# Fitting a minibinder to a DUF1653 protein

The starting design is a 71-residue minibinder that lays its strands against those of its target, a DUF1653 domain-containing protein from Lachnospiraceae.

Target sequence: MNRRKPGKGEVYRHFRGKLYRILHIAVWTENGGEMVVFRPNDDTNEEGKVYVSLLEQFLSPVDKEKYPDADQEYRFELVREDTQEKTKRPDRERAEGKSPEELILAFLDLKDNEERIEFLQKHRSEMSDRFLTAASESLEFVENAETMEERYAGLLRFLRTKVKYESRRLR

Starting binder: GKKFSAEIKGLKDDQVYYNMFYDKDDDKIYQAAAIKENGKYTAAIYFEDDDDPTAYVEEKDGKAYLTIEVN

Backbone model:
């Protein structure tokens, strides 16, 4: 509630995993309310949609009754100095020299859906259609998304849902 | 899909025109906005955690309309 206002250019993580970049704060002329204007923080999205949210709602906690499996306290949480200068640690990418095949094999060896989520987030800059197809097939995730960004976000949402489902006993 | 429109009036640069559209068939409210920057309109969708309709600005007869399409 008394969280500071988002600043232009800052990147926030939505509790479903996607990153958004703040464009600016604007004033709704009808009632003077402040709104956050933001868009997906995604290198591959040339025409990503623009979103608005009331400032108070942008800063509000996750509704845990509706989203009990959310792992963030707030709907949007600031990604610290990762924003503009976390261009990608080239040495990480360089050092591992990962091919799509190597990423696929590493992913398929994971046995824990929470680890799969972390893997997808860690290697976001290395996602490819080939990787996403292999991962989706291995998990029996059916998708109709058109862009790699949508496919990536859908796979994350699917896995977060599976983690929630795994709280049940195995049959 | 369905279309809803509202005329944008009195919008200055760096202000937000905001409106809500009621879809009686699904008993649902959609929220959208328009921003004006350097004389140009950009439509925006009110962020929902699970719905993502399409919004745009249409200009007709010298007037601008915030329009939303729902599938």
């Amino acid at each position: 509630m008394n969280r500071r206002k988002p600043g232009k250019g800052e990147v926030y993580r939505h509790f479903r995993g996607k990153l958004y970049r703040i464009l600016h704060i604007a004033v709704w002329t009808e009632n003077g309310g402040e709104m956050v204007v933001f868009r997906p923080n995604d290198d591959t999205n040339e025409e990503g949609k623009v979103y608005v949210s009331l400032l108070e709602q942008f800063l509000s906690p996750v509704d845990k009754e509706k989203y009990p499996d959310a792992d963030q306290e707030y709907r949007f949480e600031l990604v610290r100095e990762d924003t503009q200068e976390k261009t990608k640690r080239p040495d990480r990418e360089r050092a591992e020299g990962k091919s799509p095949e190597e990423l696929i094999l590493a992913f398929l060896d994971l046995k824990d859906n929470e680890e799969r989520i972390e893997f997808l987030q860690k290697h976001r800059s290395e996602m490819s259609d080939r990787f996403l197809t292999a991962a989706s097939e291995s998990l029996e995730f059916v998708e109709n998304a058109e862009t790699m960004e949508e496919r990536y976000a859908g796979l994350l949402r699917f896995l977060r849902t599976k983690v929630k489902y795994e709280s049940r006993r195995l049959r | 899909g369905k279309k809803f429109s509202a005329e944008i009036k009195g919008l200055k640069d760096d202000q937000v025109y905001y409106n809500m559209f009621y879809d009686k068939d699904d008993d649902k409210i959609y929220q959208a906005a328009a921003i004006k920057e350097n004389g140009k309109y950009t439509a925006a969708i009110y962020f929902e955690d699970d719905d993502d309709p399409t919004a745009y600005v249409e200009e007709k007869d010298g007037k601008a309309y915030l329009t939303i399409e729902v599938n």

Backbone hydrogen bonds join binder Val16 to target Val27, and binder Ile45 to target Val50 and Val52. Just past that strand, binder Phe47 sits among target aromatic rings, while binder Asp49 and Asp52 form salt bridges with target Arg75 and Lys49, respectively.

All structures here are predicted, and every outcome is computed from them rather than measured. Each variant is made from and compared with the incumbent, the best design so far.

## 1. Y18L

Q: Binder Tyr18, on strand 2, rests against target Trp28. What happens with leucine there?

A: The modelled interaction gets stronger, and Y18L is carried forward. Leu18 also meets Trp28, so the contacts alone don't explain the gain. A smaller, fully nonpolar side chain may fit the ring better.

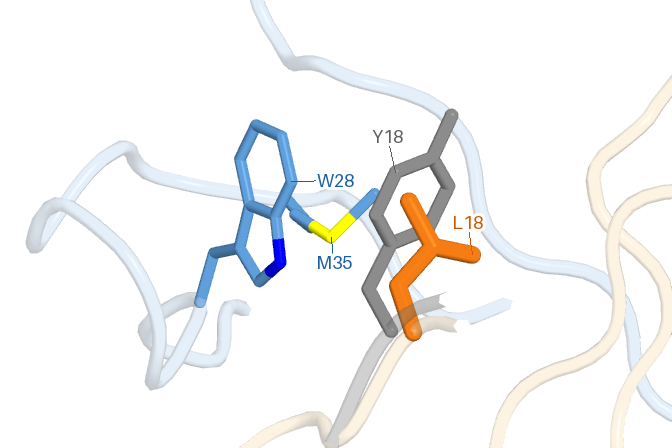
Y18L, with the old side chain in gray, the new one in orange, and target Trp28 and Met35 in blue. The close-ups each come from a single predicted structure, whose polar contacts are dashed; the text goes by what most predictions agree on, which may be fewer bonds.

## 2. Y17E

Q: Binder Tyr17, also on strand 2, only grazes target Thr29. How does glutamate fare?

A: The predicted effect is positive, and Y17E joins Y18L in the incumbent. Glu17 has the same faint contact with Thr29, leaving the cause unclear.

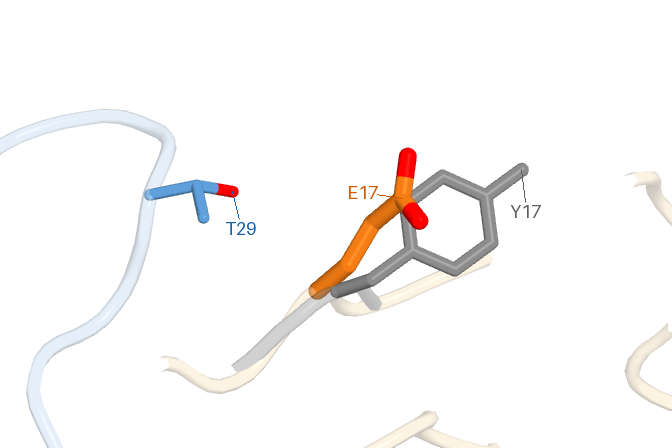
Y17E near target Thr29, with the old binder overlaid on the new pose.

## 3. I35V

Q: On strand 3, binder Ile35 contacts target Val37 and Val52. What does trimming it to valine do?

A: The prediction is about the same, so the incumbent stays. Val35 only brushes those valines and target His24 and Ala26, suggesting that tight packing here contributes little.

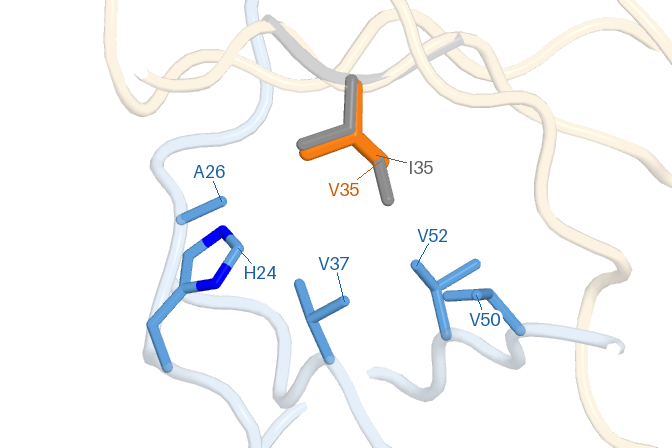
I35V among target His24, Ala26, Val37, Val50 and Val52.

## 4. I45A

Q: Binder Ile45, on strand 4, pairs its backbone with target Val50 and Val52 and leans on target Tyr51. What if it becomes alanine?

A: The mutation is expected to hurt. The backbone bonds and a Tyr51 contact survive, although binder Tyr46 loses its packing against target Gln57. Alanine probably buries less surface and supports a strand less well than branched isoleucine.

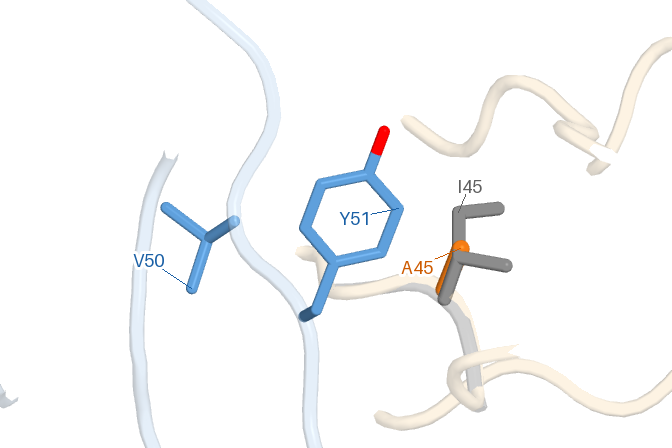
I45A beside target Val50 and Tyr51.

## 5. I35L

Q: How does leucine compare with binder Ile35, which touches target Val37 and Val52?

A: The calculation finds little difference, and the incumbent stands. Leu35 keeps Val37 but loses Val52, and binder Tyr46 again loses its packing with target Gln57. Neither lost contact therefore seems essential.

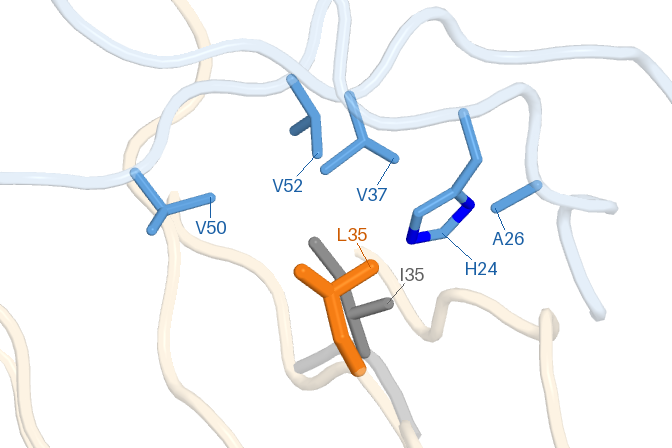
I35L with target His24, Ala26, Val37, Val50 and Val52.

## 6. D14Y

Q: Binder Asp14, on strand 2, shares a backbone hydrogen bond with target Val27. What does tyrosine change?

A: The predicted effect is neutral, so aspartate stays. Tyr14 retains the bond and adds contact with target His24. This position may matter mainly for its backbone, which either residue supplies.

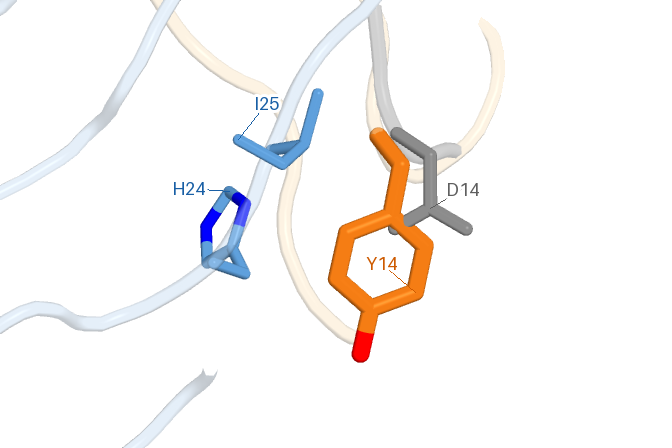
D14Y near target His24 and Ile25.

## 7. V16W

Q: In the incumbent, binder Val16 on strand 2 nestles against target Ala26, Trp28 and Met35, its backbone bonded to target Val27 and Thr29. What happens with tryptophan?

A: The modelled interaction gets much weaker. Trp16 reaches the same nonpolar patch and hydrogen-bonds to Val27's backbone, but the backbone-to-backbone pairing disappears and the binder shifts. The large ring probably pries the strands apart.

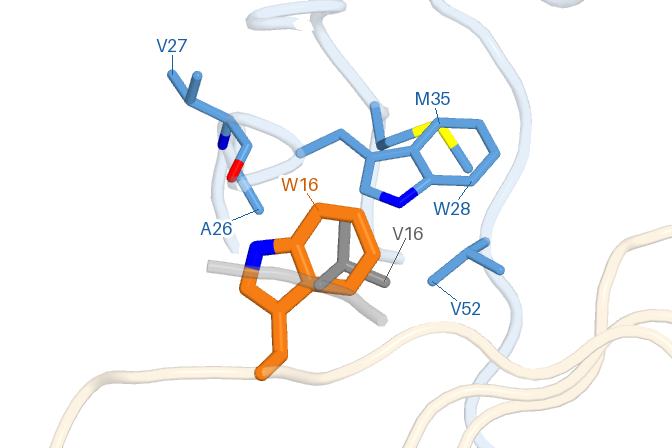
V16W with target Ala26, Val27, Trp28, Met35 and Val52.

## 8. V16E

Q: What if glutamate replaces binder Val16 against target Ala26, Trp28 and Met35?

A: This is strongly disfavored by the calculation. Glu16 keeps only the Ala26 contact and loses the backbone bonds. A carboxylate is likely costly to bury in this nonpolar patch without a compensating charge.

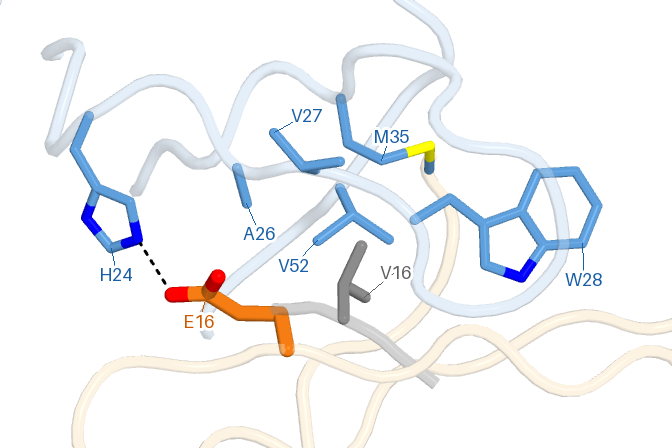
V16E near target His24, Ala26, Val27, Trp28 and Met35.

## 9. V16Y

Q: Binder Val16 pairs with the backbone of target Val27 and Thr29. How does tyrosine do in its place?

A: The predicted effect is large and negative. Tyr16 keeps the Val27 pairing and bonds to the backbone of target Gly33, but loses Thr29. The binder moves, giving its Glu48 a salt bridge to target Arg75 while its Tyr46 loses a hydrogen bond to target Leu54. Making room for the ring seems to disturb the wider interface.

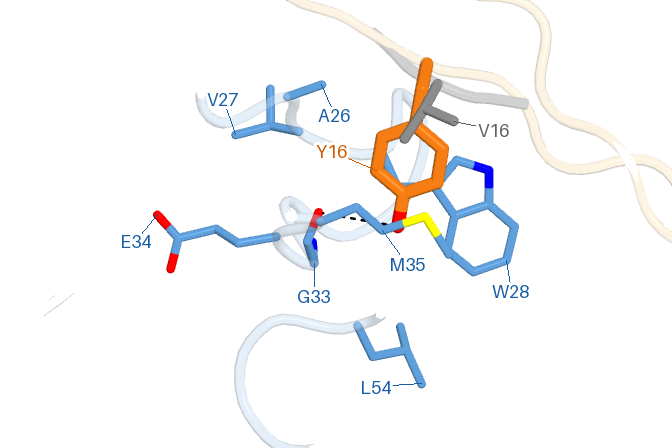
V16Y with target Ala26, Val27, Trp28, Gly33, Met35 and Leu54.

## 10. F47W

Q: Binder Phe47 reaches from a loop into a pocket of target His14, Tyr20, Phe38, Tyr51 and Phe76. What does tryptophan do there?

A: It is computed to be unfavorable. Trp47 meets the same residues and keeps the backbone bond to target Val52, so its contacts offer no clear explanation. The larger ring may fit less comfortably.

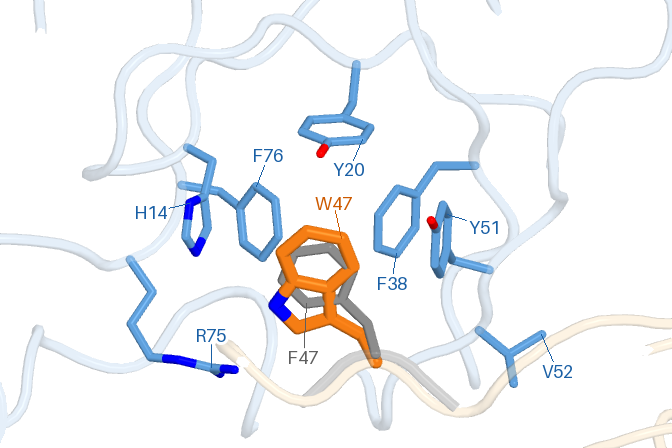
F47W among target His14, Tyr20, Phe38, Tyr51 and Phe76.

## 11. A33L

Q: Binder Ala33, on strand 3, lies just within reach of target Val52. What follows from a change to leucine?

A: The mutation is expected to hurt badly. Leu33 contacts target Met35 and Val52, while binder Ile35 and Tyr46 lose packing against target Val52 and Gln57, respectively. Variant 5 tolerates those same losses, so crowding at position 33 itself is the likelier cause.

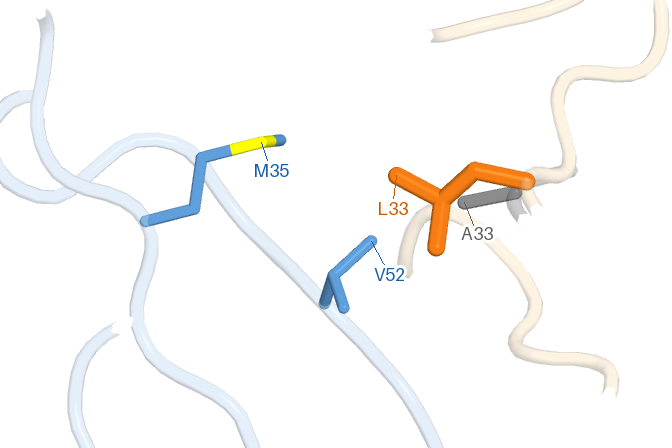
A33L near target Met35 and Val52, with the old binder superimposed on the new pose.

## 12. V16F

Q: How does phenylalanine compare with binder Val16 beside target Ala26, Trp28 and Met35?

A: The calculation heavily disfavors it. Phe16 still touches the patch, but its backbone bonds vanish, as does the one from binder Asp14 to target Val27. As with tryptophan and tyrosine, bulk appears to interfere with strand pairing, even when the side chain is wholly nonpolar.

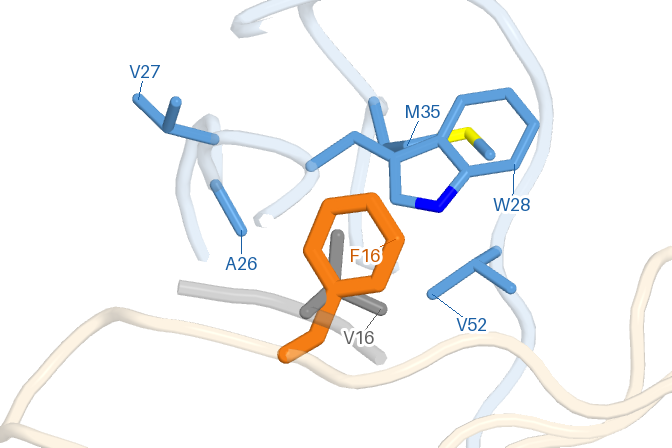
V16F with target Ala26, Val27, Trp28, Met35 and Val52.

## 13. T42I

Q: Binder Thr42, on strand 4, sits against target Val50. What does isoleucine do?

A: The modelled interaction is essentially unchanged, and threonine stays. Ile42 only skims Val50, so its extra nonpolar surface probably goes unused.

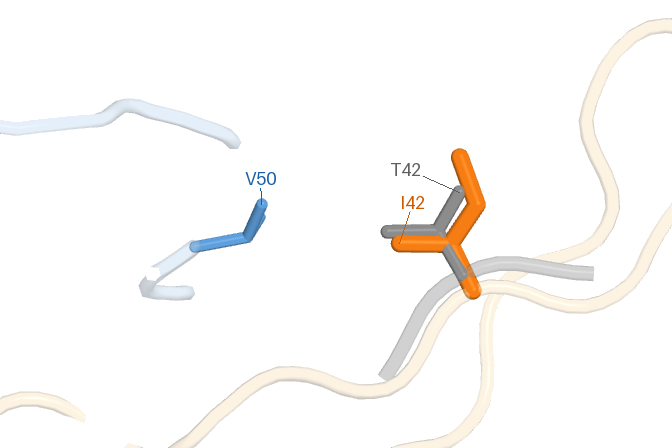
T42I beside target Val50.

## 14. D50E

Q: Binder Asp50, in a loop, makes glancing contact with target Arg16. What if it lengthens to glutamate?

A: The computed result is about level, leaving the incumbent in place. Glu50 forms a salt bridge with target Lys66. Such a pair may gain little when it must compete with water and restrain flexible side chains.

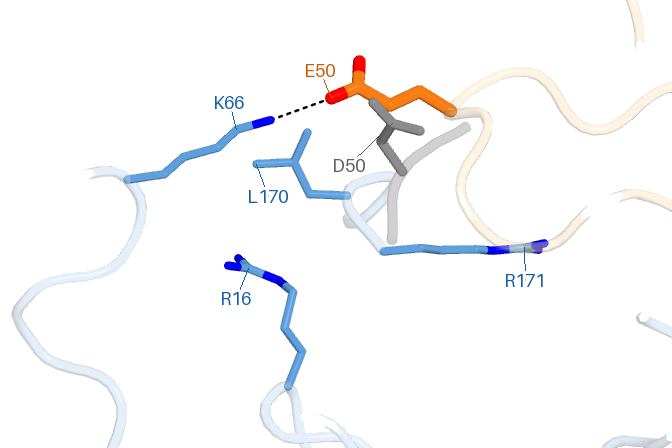
D50E with target Arg16, Lys66, Leu170 and Arg171.

## 15. L18R

Q: Binder Leu18 lies against target Trp28. How does arginine fare?

A: It is computed to be highly unfavorable. Arg18 still touches Trp28 and gains a salt bridge to target Glu30, but binder Tyr46 loses packing with target Ser53 and Gln57 and its bond to target Leu54. Since leucine also outperforms tyrosine in the predictions, this site seems to prefer a compact nonpolar group.

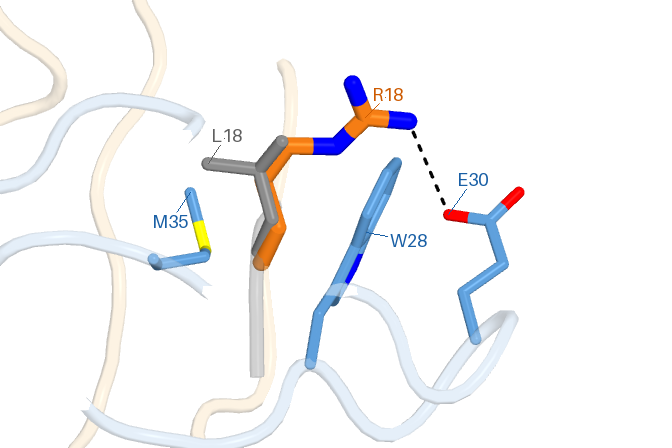
L18R near target Trp28, Glu30 and Met35.

## 16. F47V

Q: What happens when valine replaces binder Phe47 among target His14, Tyr20, Phe38, Tyr51 and Phe76?

A: The modelled interaction gets far weaker. Val47 touches target Phe38, Ser53 and Phe76 but no longer reaches the other rings, and binder Asp49 loses its hydrogen bond to target His14. The backbone pairing holds, which points to an underfilled pocket.

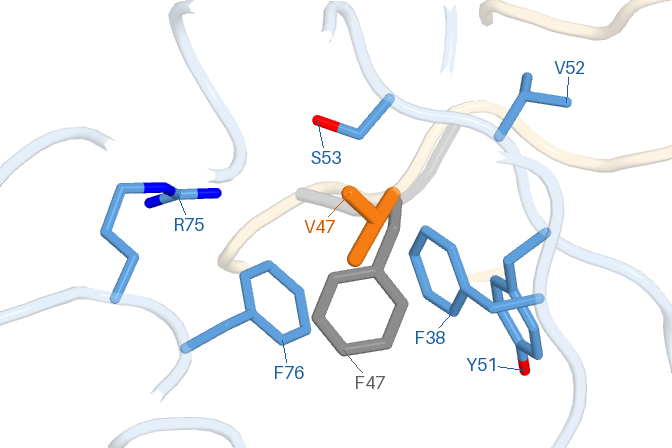
F47V near target Phe38, Tyr51, Ser53 and Phe76, with the old binder overlaid on the new pose.

## 17. Y46G

Q: Binder Tyr46, on strand 4, spans target Met35, Val52, Ser53, Leu54 and Gln57, hydrogen-bonding to Gln57 and the Leu54 backbone. What does glycine do?

A: The predicted effect is negative. Gly46 merely brushes target Tyr51 and Val52, and the binder repositions. Its Glu48 gains a salt bridge to target Arg75, but its Asp49 loses a bond to target His14 and contact with target Phe15. The missing ring and a more flexible backbone may both contribute.

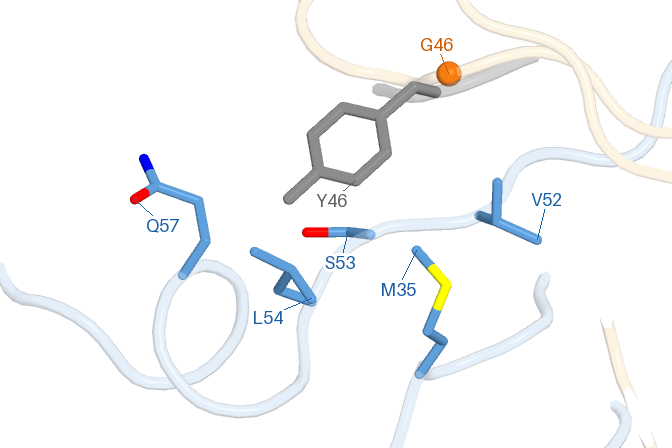
Y46G with target Met35, Val52, Ser53, Leu54 and Gln57.

## 18. A33E

Q: Binder Ala33 has only slight contact with target Val52. What if it becomes glutamate?

A: The mutation is strongly disfavored by the calculation. The binder cannot be placed reliably, so its new contacts are unknown. Together with A33L, this suggests a tight space, where burying a charge could add a further cost.

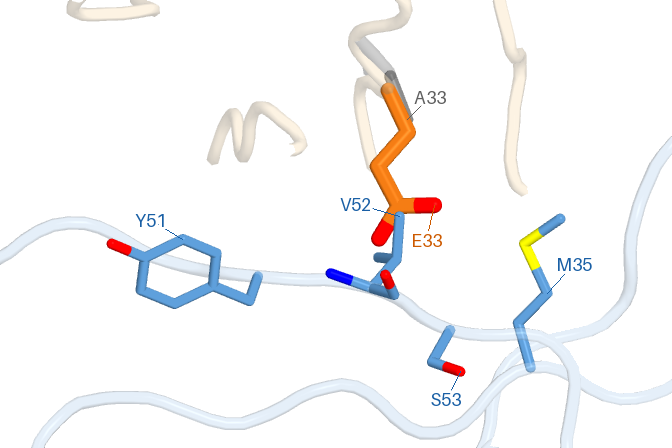
A33E laid onto the earlier design's pose, near target Met35, Tyr51, Val52 and Ser53.

## What this target wants

The best design carries Y18L and Y17E. Its interface is confidently predicted, and its modelled interaction is much stronger than the starting design's.

Final binder: GKKFSAEIKGLKDDQVELNMFYDKDDDKIYQAAAIKENGKYTAAIYFEDDDDPTAYVEEKDGKAYLTIEVN

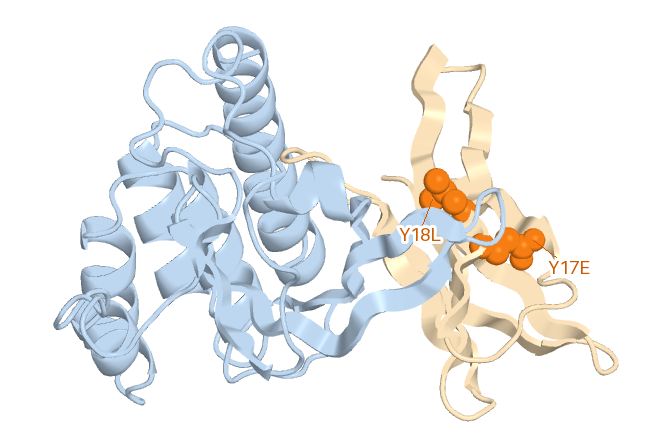
The final complex, with the target in pale blue, the binder in pale orange, and the Y17E and Y18L side chains as orange spheres.

The predictions favor a binder that pairs backbones with the target in two places: binder positions 14 and 16 along target Val27 and Thr29, and binder positions 45 and 47 along target Val50 and Val52.

Around that pairing, they favor closely fitted binder side chains: small, branched valine at 16, leucine at 18 against target Trp28, tiny alanine at 33 and isoleucine at 45. Tyrosine at 46 supplies both packing and hydrogen bonds, and phenylalanine at 47 suits the aromatic pocket. Glutamate is preferred to tyrosine at 17 for no evident reason, while positions 14, 35, 42 and 50 tolerate the mutations tried.

The calculations argue against bulk or negative charge at binder positions 16 and 33, arginine at 18, cutting back 45 or 46, and resizing 47. They also give little reason to chase an extra salt bridge at the expense of existing packing and hydrogen bonds.